The target is a bacterial four-helix bundle protein, with this sequence: MKENLLKEKSTKFAIRIINLYKYLRDCKKETILSKQILRSGTSIGANIREAIYAESHLDFIHKYSISQKECSETEYWLYLLQQTEYISDEQYESINTDCLEILKLLTATIVKLKNNGNIP

Its binding site lay along a helical face, and the series started from this 68-residue minibinder: MGKSLEEILDLMSDPESRAIVKVLVAIFEMTESPKEKELVKEVIEEYGKEASQEVLENLQEKIAELEQ

All structures here were computed, and every effect on binding is a prediction drawn from the modelled interface rather than a measurement.

The site combined nonpolar and small residues (Ile15, Ile18, Leu38, Thr42, Ala46) with many basic ones. From the binder's second helix, Ile20, Val23, Leu24, Ile27 and Met30 lay against it. The third helix added Leu39, Val43, Tyr47 and several glutamates, which paired with target Lys22, Arg25 and Lys35. Each variant was made from, and compared with, the best design so far, called the template.

For the Ile20Asp/Glu36Met variant, the predicted strength of binding fell. Binder Ile20 had rested on target Leu38 and Arg39, and binder Glu36 on target Ile15, but the variant could not be placed reliably. Burying a carboxylate beside a leucine is a plausible cost, though neither substitution was tested alone.

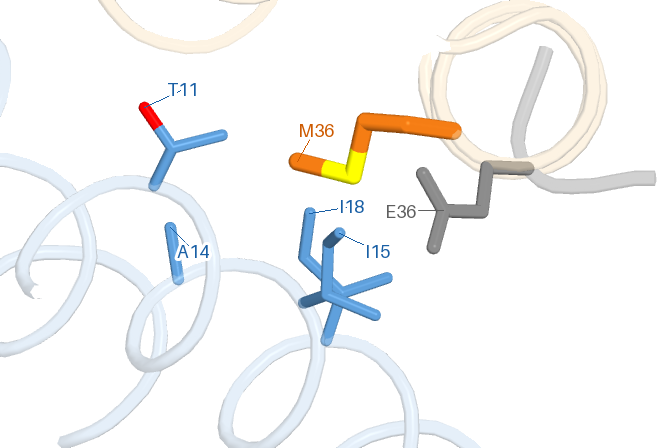
Glu36Met near target Thr11, Ala14, Ile15 and Ile18, with the old side chain gray, the new one orange and target residues blue. In every panel, a dashed line is a polar contact in that particular model; the text follows the consensus of the predictions, so the two can differ.

The computed consequence of Leu24His/Glu42Arg was weakened binding. In the template, Leu24 covered target Ile18, and Glu42 formed salt bridges with target Lys22 and Arg25. No dependable pose emerged for the variant. A polar ring on a nonpolar patch, an arginine facing two positive charges, or both could have been responsible.

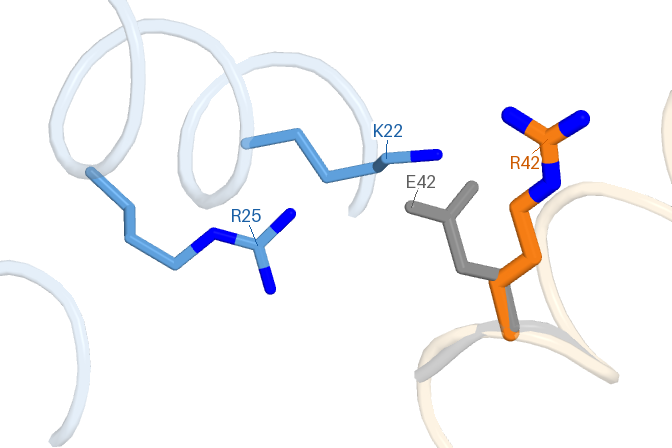
Glu42Arg overlaid on the template's pose, with target Lys22 and Arg25.

In silico, the affinity of Glu36Ser/Val40Ile was on par with the template's. Binder Ser36 still reached target Ile15, and Ile40, like the valine before it, only grazed target Ile18. Binder Glu42 lost its salt bridge to target Arg25, and binder Glu46 its hydrogen bond to target Tyr21, at no evident net cost. Neither substitution was kept.

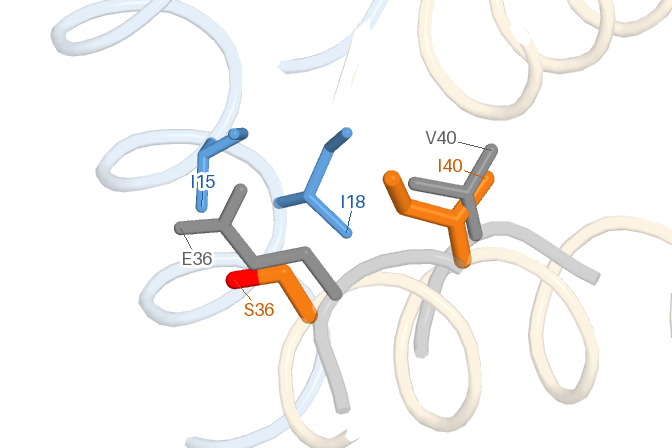
Glu36Ser/Val40Ile beside target Ile15 and Ile18.

With Val43Trp, modelled binding strength dropped. The binder's valine had fitted against target Tyr21 and Lys22, whereas the tryptophan variant had no convincing binding mode. The indole was probably too large for a space that suited a small branched side chain.

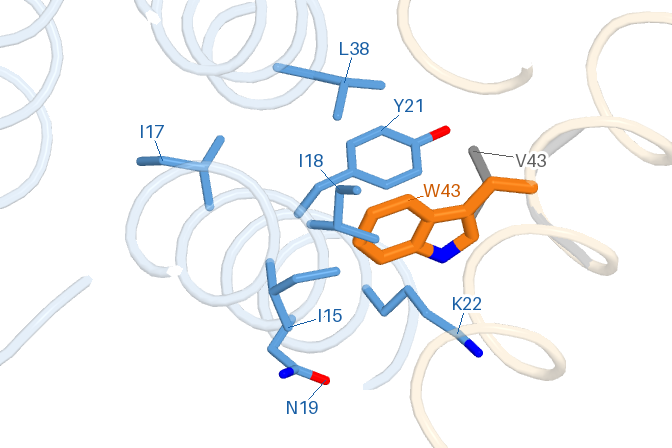
Val43Trp overlaid on the template's pose, among target residues including Ile18, Tyr21 and Lys22.

Val40Arg/Val43Met resulted in weaker predicted binding. Binder Val40 had sat just within reach of target Ile15 and Ile18, with Val43 against target Tyr21 and Lys22, and the variant's placement was uncertain. Arginine may have pushed a charge toward the isoleucines, or methionine may have crowded the interface, but the two effects could not be separated.

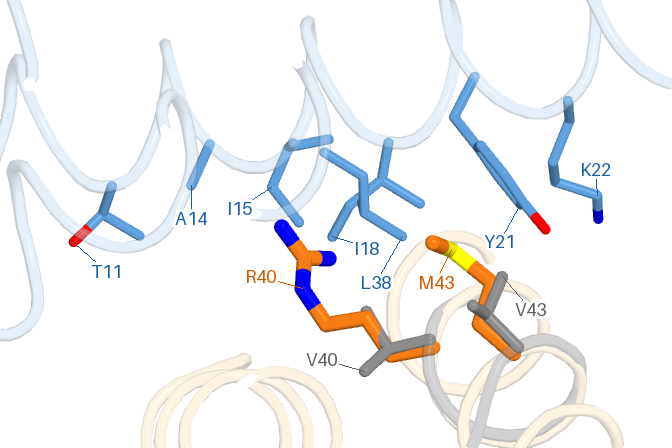
Val40Arg/Val43Met overlaid on the template's pose, near target Ile15, Ile18, Tyr21 and Lys22.

The computed affinity of Glu16Gln/Thr31Val improved over the template's. Binder residue 16 stayed peripheral, brushing target Gln36 as glutamate and Arg39 as glutamine. In the binder's loop, Thr31 had made no steady contact, while Val31 settled onto target Ile15. Exchanging a hydroxyl for a methyl suits that nonpolar neighbour, but the removal of a charge at 16 may also have mattered. Both substitutions were carried forward.

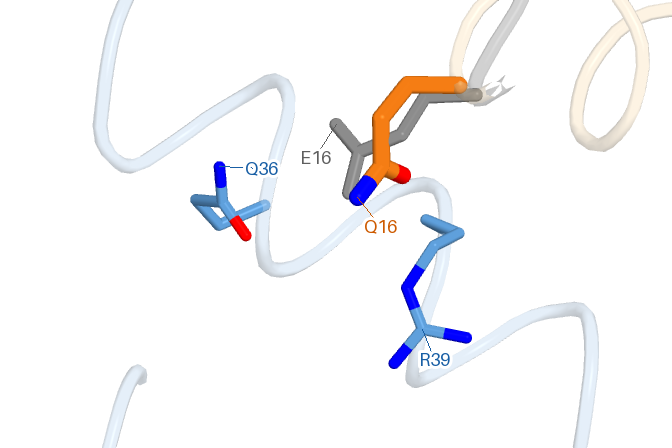
Glu16Gln with target Gln36 and Arg39.

For Ile20Val, the predicted strength of binding grew. The binder's valine lay against target Leu38 and Arg39 just as isoleucine had, so the contacts did not explain the gain. A side chain shorter by one carbon may simply have fitted more comfortably. This variant became the template.

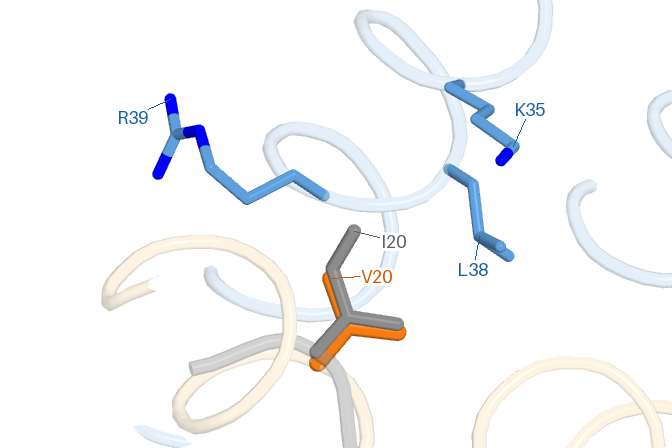
Ile20Val with target Lys35, Leu38 and Arg39.

The modelled effect of Tyr47Phe was weakened binding. The binder's ring kept its contact with target Leu38 and added one with target Lys35. Losing the hydroxyl made it less polar beside that lysine, but the contacts offered no clear reason for the decline. Tyrosine stayed.

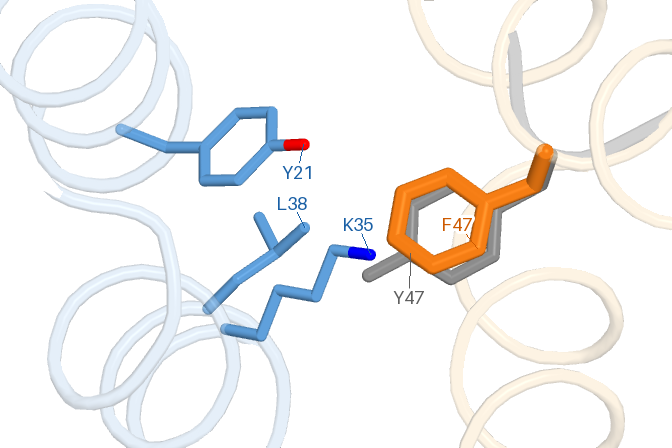
Tyr47Phe with target Tyr21, Lys35 and Leu38.

In silico, Gln16Ser roughly matched the template in affinity. Both side chains only skimmed target Arg39, so shortening this polar binder residue apparently gave up little. The template retained glutamine.

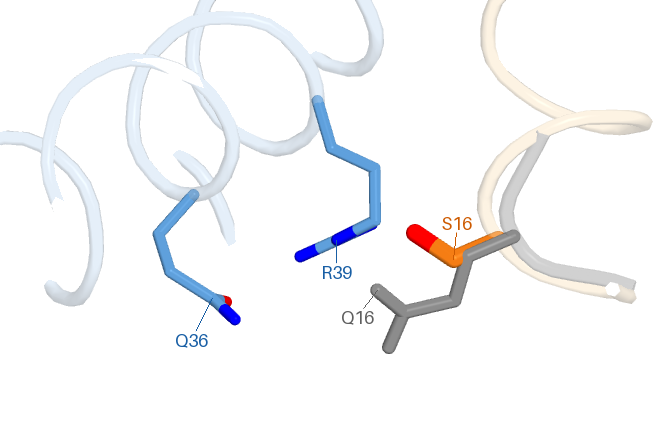
Gln16Ser near target Gln36 and Arg39.

With Leu24Phe, predicted binding strength shrank sharply. Binder Leu24 had been seated on target Ile18, and the variant yielded no trustworthy complex. Since phenylalanine is also hydrophobic, size and shape were the likely problem. The earlier variant carrying histidine, another flat ring, at this position was consistent with that reading.

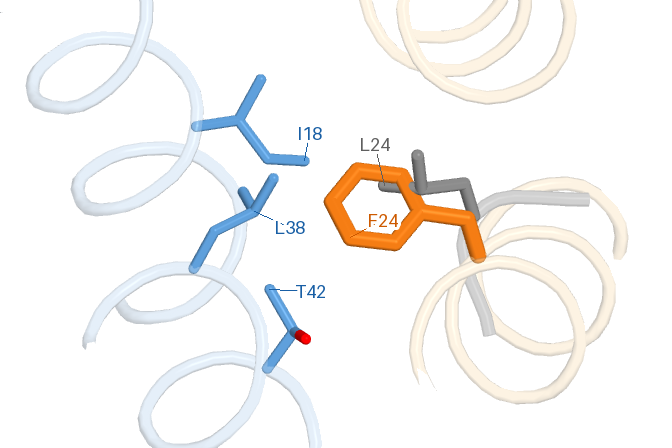
Leu24Phe with target Ile18, Leu38 and Thr42.

Val23Asn greatly strengthened binding in the prediction. The binder's valine had offered only packing, against target Thr42 and Ala46. Asparagine preserved that, extended it to target Ser43, and hydrogen-bonded to Thr42, Ser43 and the backbone of target Arg39. Its short amide, both donor and acceptor, appeared well matched to this cluster of polar groups.

Along the same binder helix, Ala19 now met target Arg39, Ile27 met target Ala14, and Lys22 formed a salt bridge with target Glu50. Binder Leu39 lost a contact with target Asn19. Asn23 was carried into the template.

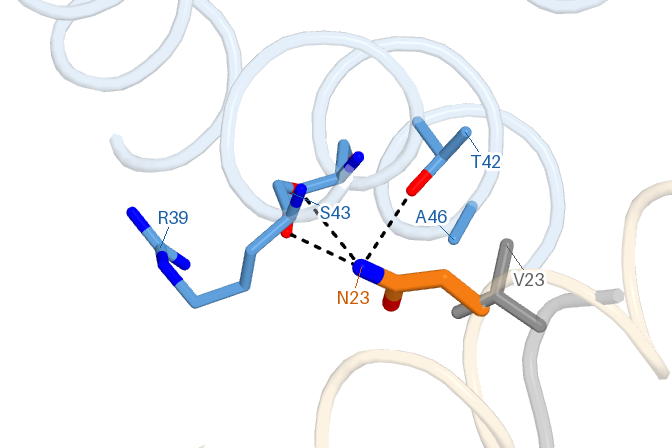
Val23Asn with target Arg39, Thr42, Ser43 and Ala46.

The computed affinity of Glu42Lys/Tyr47Phe was about level with the template's. Binder residue 42 gave up its salt bridge to target Lys22 and found no steady partner. Binder Phe47 touched target Tyr21 as well as Leu38, while binder Glu46 lost its hydrogen bond and packing with Tyr21. Tyr47Phe alone had been unfavorable earlier, so either Lys42 compensated or the interface containing Asn23 was more forgiving. The pair was not adopted.

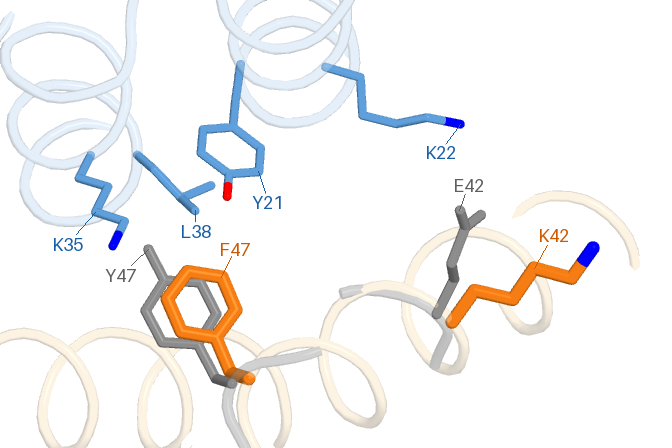
Glu42Lys/Tyr47Phe with target Tyr21, Lys22, Lys35 and Leu38.

For Asn23Leu, the modelled strength of binding fell steeply. Leucine still lay against target Thr42 and Ser43, but the hydrogen bonds and the contact with target Ala46 were gone, as were the contacts that binder Ala19, Lys22 and Ile27 had gained alongside asparagine. Leucine and asparagine have similar shapes, which suggested that the amide's chemistry mattered more than filling the space.

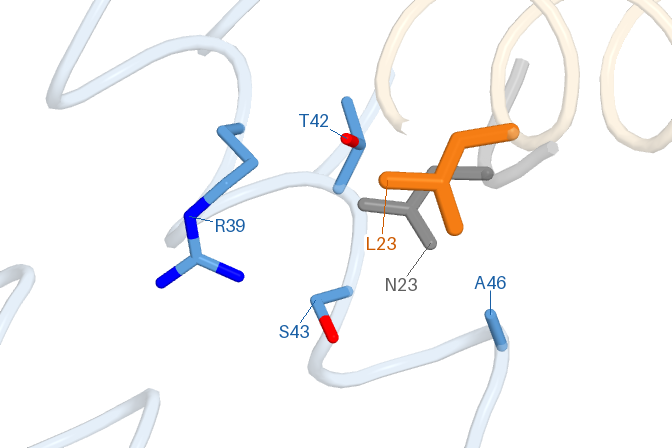
Asn23Leu with target Arg39, Thr42, Ser43 and Ala46.

Leu56Phe left predicted binding essentially unchanged. This position lay on the binder's fourth helix, where neither side chain had any lasting contact with the target. Leucine was retained.

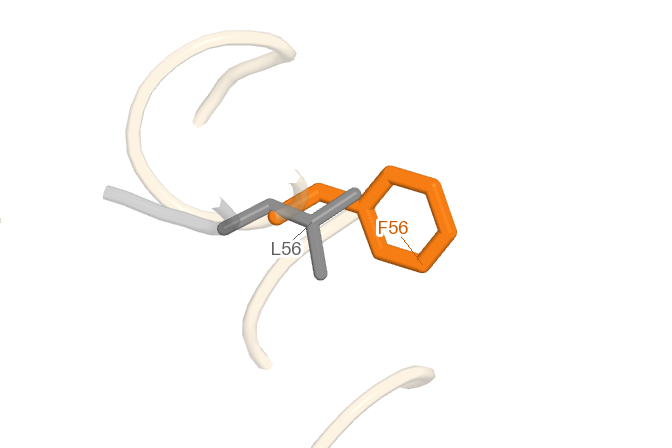
Leu56Phe, with no target residue close enough to be drawn.

In silico, the affinity of Tyr47Glu was comparable to the template's. The binder traded packing on target Leu38 for a salt bridge with target Lys35. Binder Gln16 and Val20 also reached that lysine, and binder Ile27 reached target Gly45. Against this, binder Lys22 parted from target Glu50, and binder Glu46 from target Tyr21. Gains and losses seemed to cancel, and the template stood.

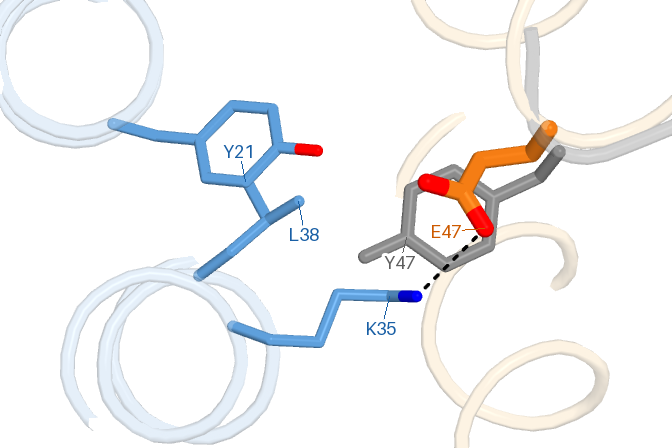
Tyr47Glu with target Tyr21, Lys35 and Leu38.

With Gln16Thr, the expected strength of binding held steady. Threonine leaned on target Arg39 more fully than glutamine had, and binder Ile27 picked up target Gly45. The added contact brought no clear benefit, in keeping with a tolerant edge position, and the substitution was not kept.

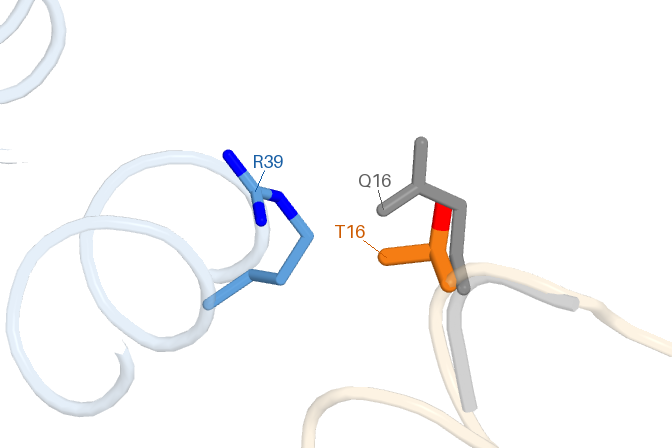
Gln16Thr beside target Arg39.

The predicted consequence of Val31Thr was preserved binding. Restoring threonine to the binder's loop removed its contact with target Ile15. Binder Glu29 also lost a salt bridge to target Arg49, and binder Met30 a contact with target Lys7. Valine stayed in the template but was evidently dispensable here. The earlier gain from Glu16Gln/Thr31Val may have come from position 16, or later substitutions may have masked the valine's contribution.

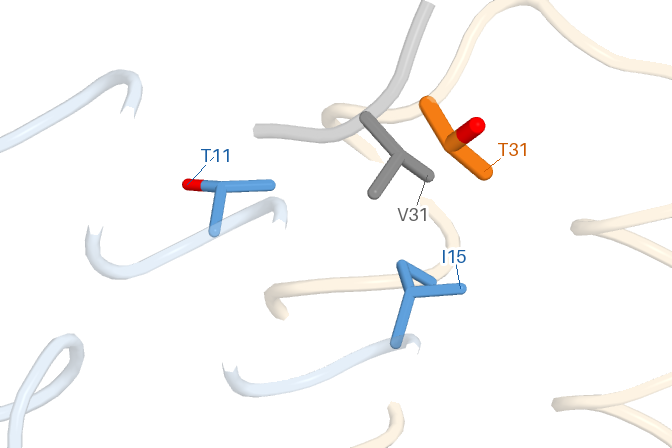
Val31Thr with target Thr11 and Ile15.

The best design overall carried Glu16Gln/Ile20Val/Val23Asn/Thr31Val. Its interface was modelled with confidence, and it was predicted to bind far better than the starting design. Its sequence was: MGKSLEEILDLMSDPQSRAVVKNLVAIFEMVESPKEKELVKEVIEEYGKEASQEVLENLQEKIAELEQ

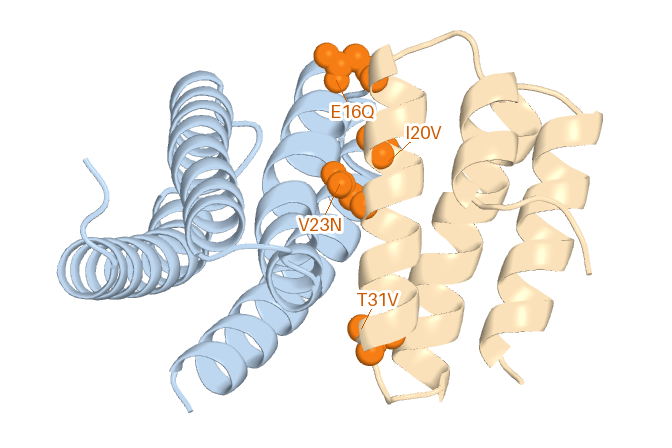
The whole final complex, with the target pale blue, the binder pale orange and the side chains that differ from the start as orange spheres.

Above all, the predictions favored asparagine at binder position 23, hydrogen-bonded to target Thr42, Ser43 and the Arg39 backbone, where valine and leucine both did far worse. Around it they favored aliphatic side chains of modest size: Val20 on target Leu38 and Arg39, Leu24 on target Ile18, and Val43 on target Tyr21. Binder Ile27, Met30 and Leu39 extended that surface but were never varied. The clearest things to avoid were a nonpolar residue at 23 and bulky aromatics at 24 or 43. Aspartate at 20 and arginine at 40 or 42 were also suspect, though each appeared only in a double substitution.

At the rim, the favored design set binder glutamates 29, 36, 42, 46 and 50 against target Arg49, Lys12, Lys22, Arg25 and Lys35 respectively, and binder Lys22 against target Glu50. The periphery allowed more freedom, since some variants lacking Glu36 or Glu42 held their predicted affinity, and binder position 16 accepted glutamine, serine or threonine. With Asn23 present, position 31 took valine or threonine and position 47 tyrosine or glutamate, while the result with phenylalanine at 47 depended on context.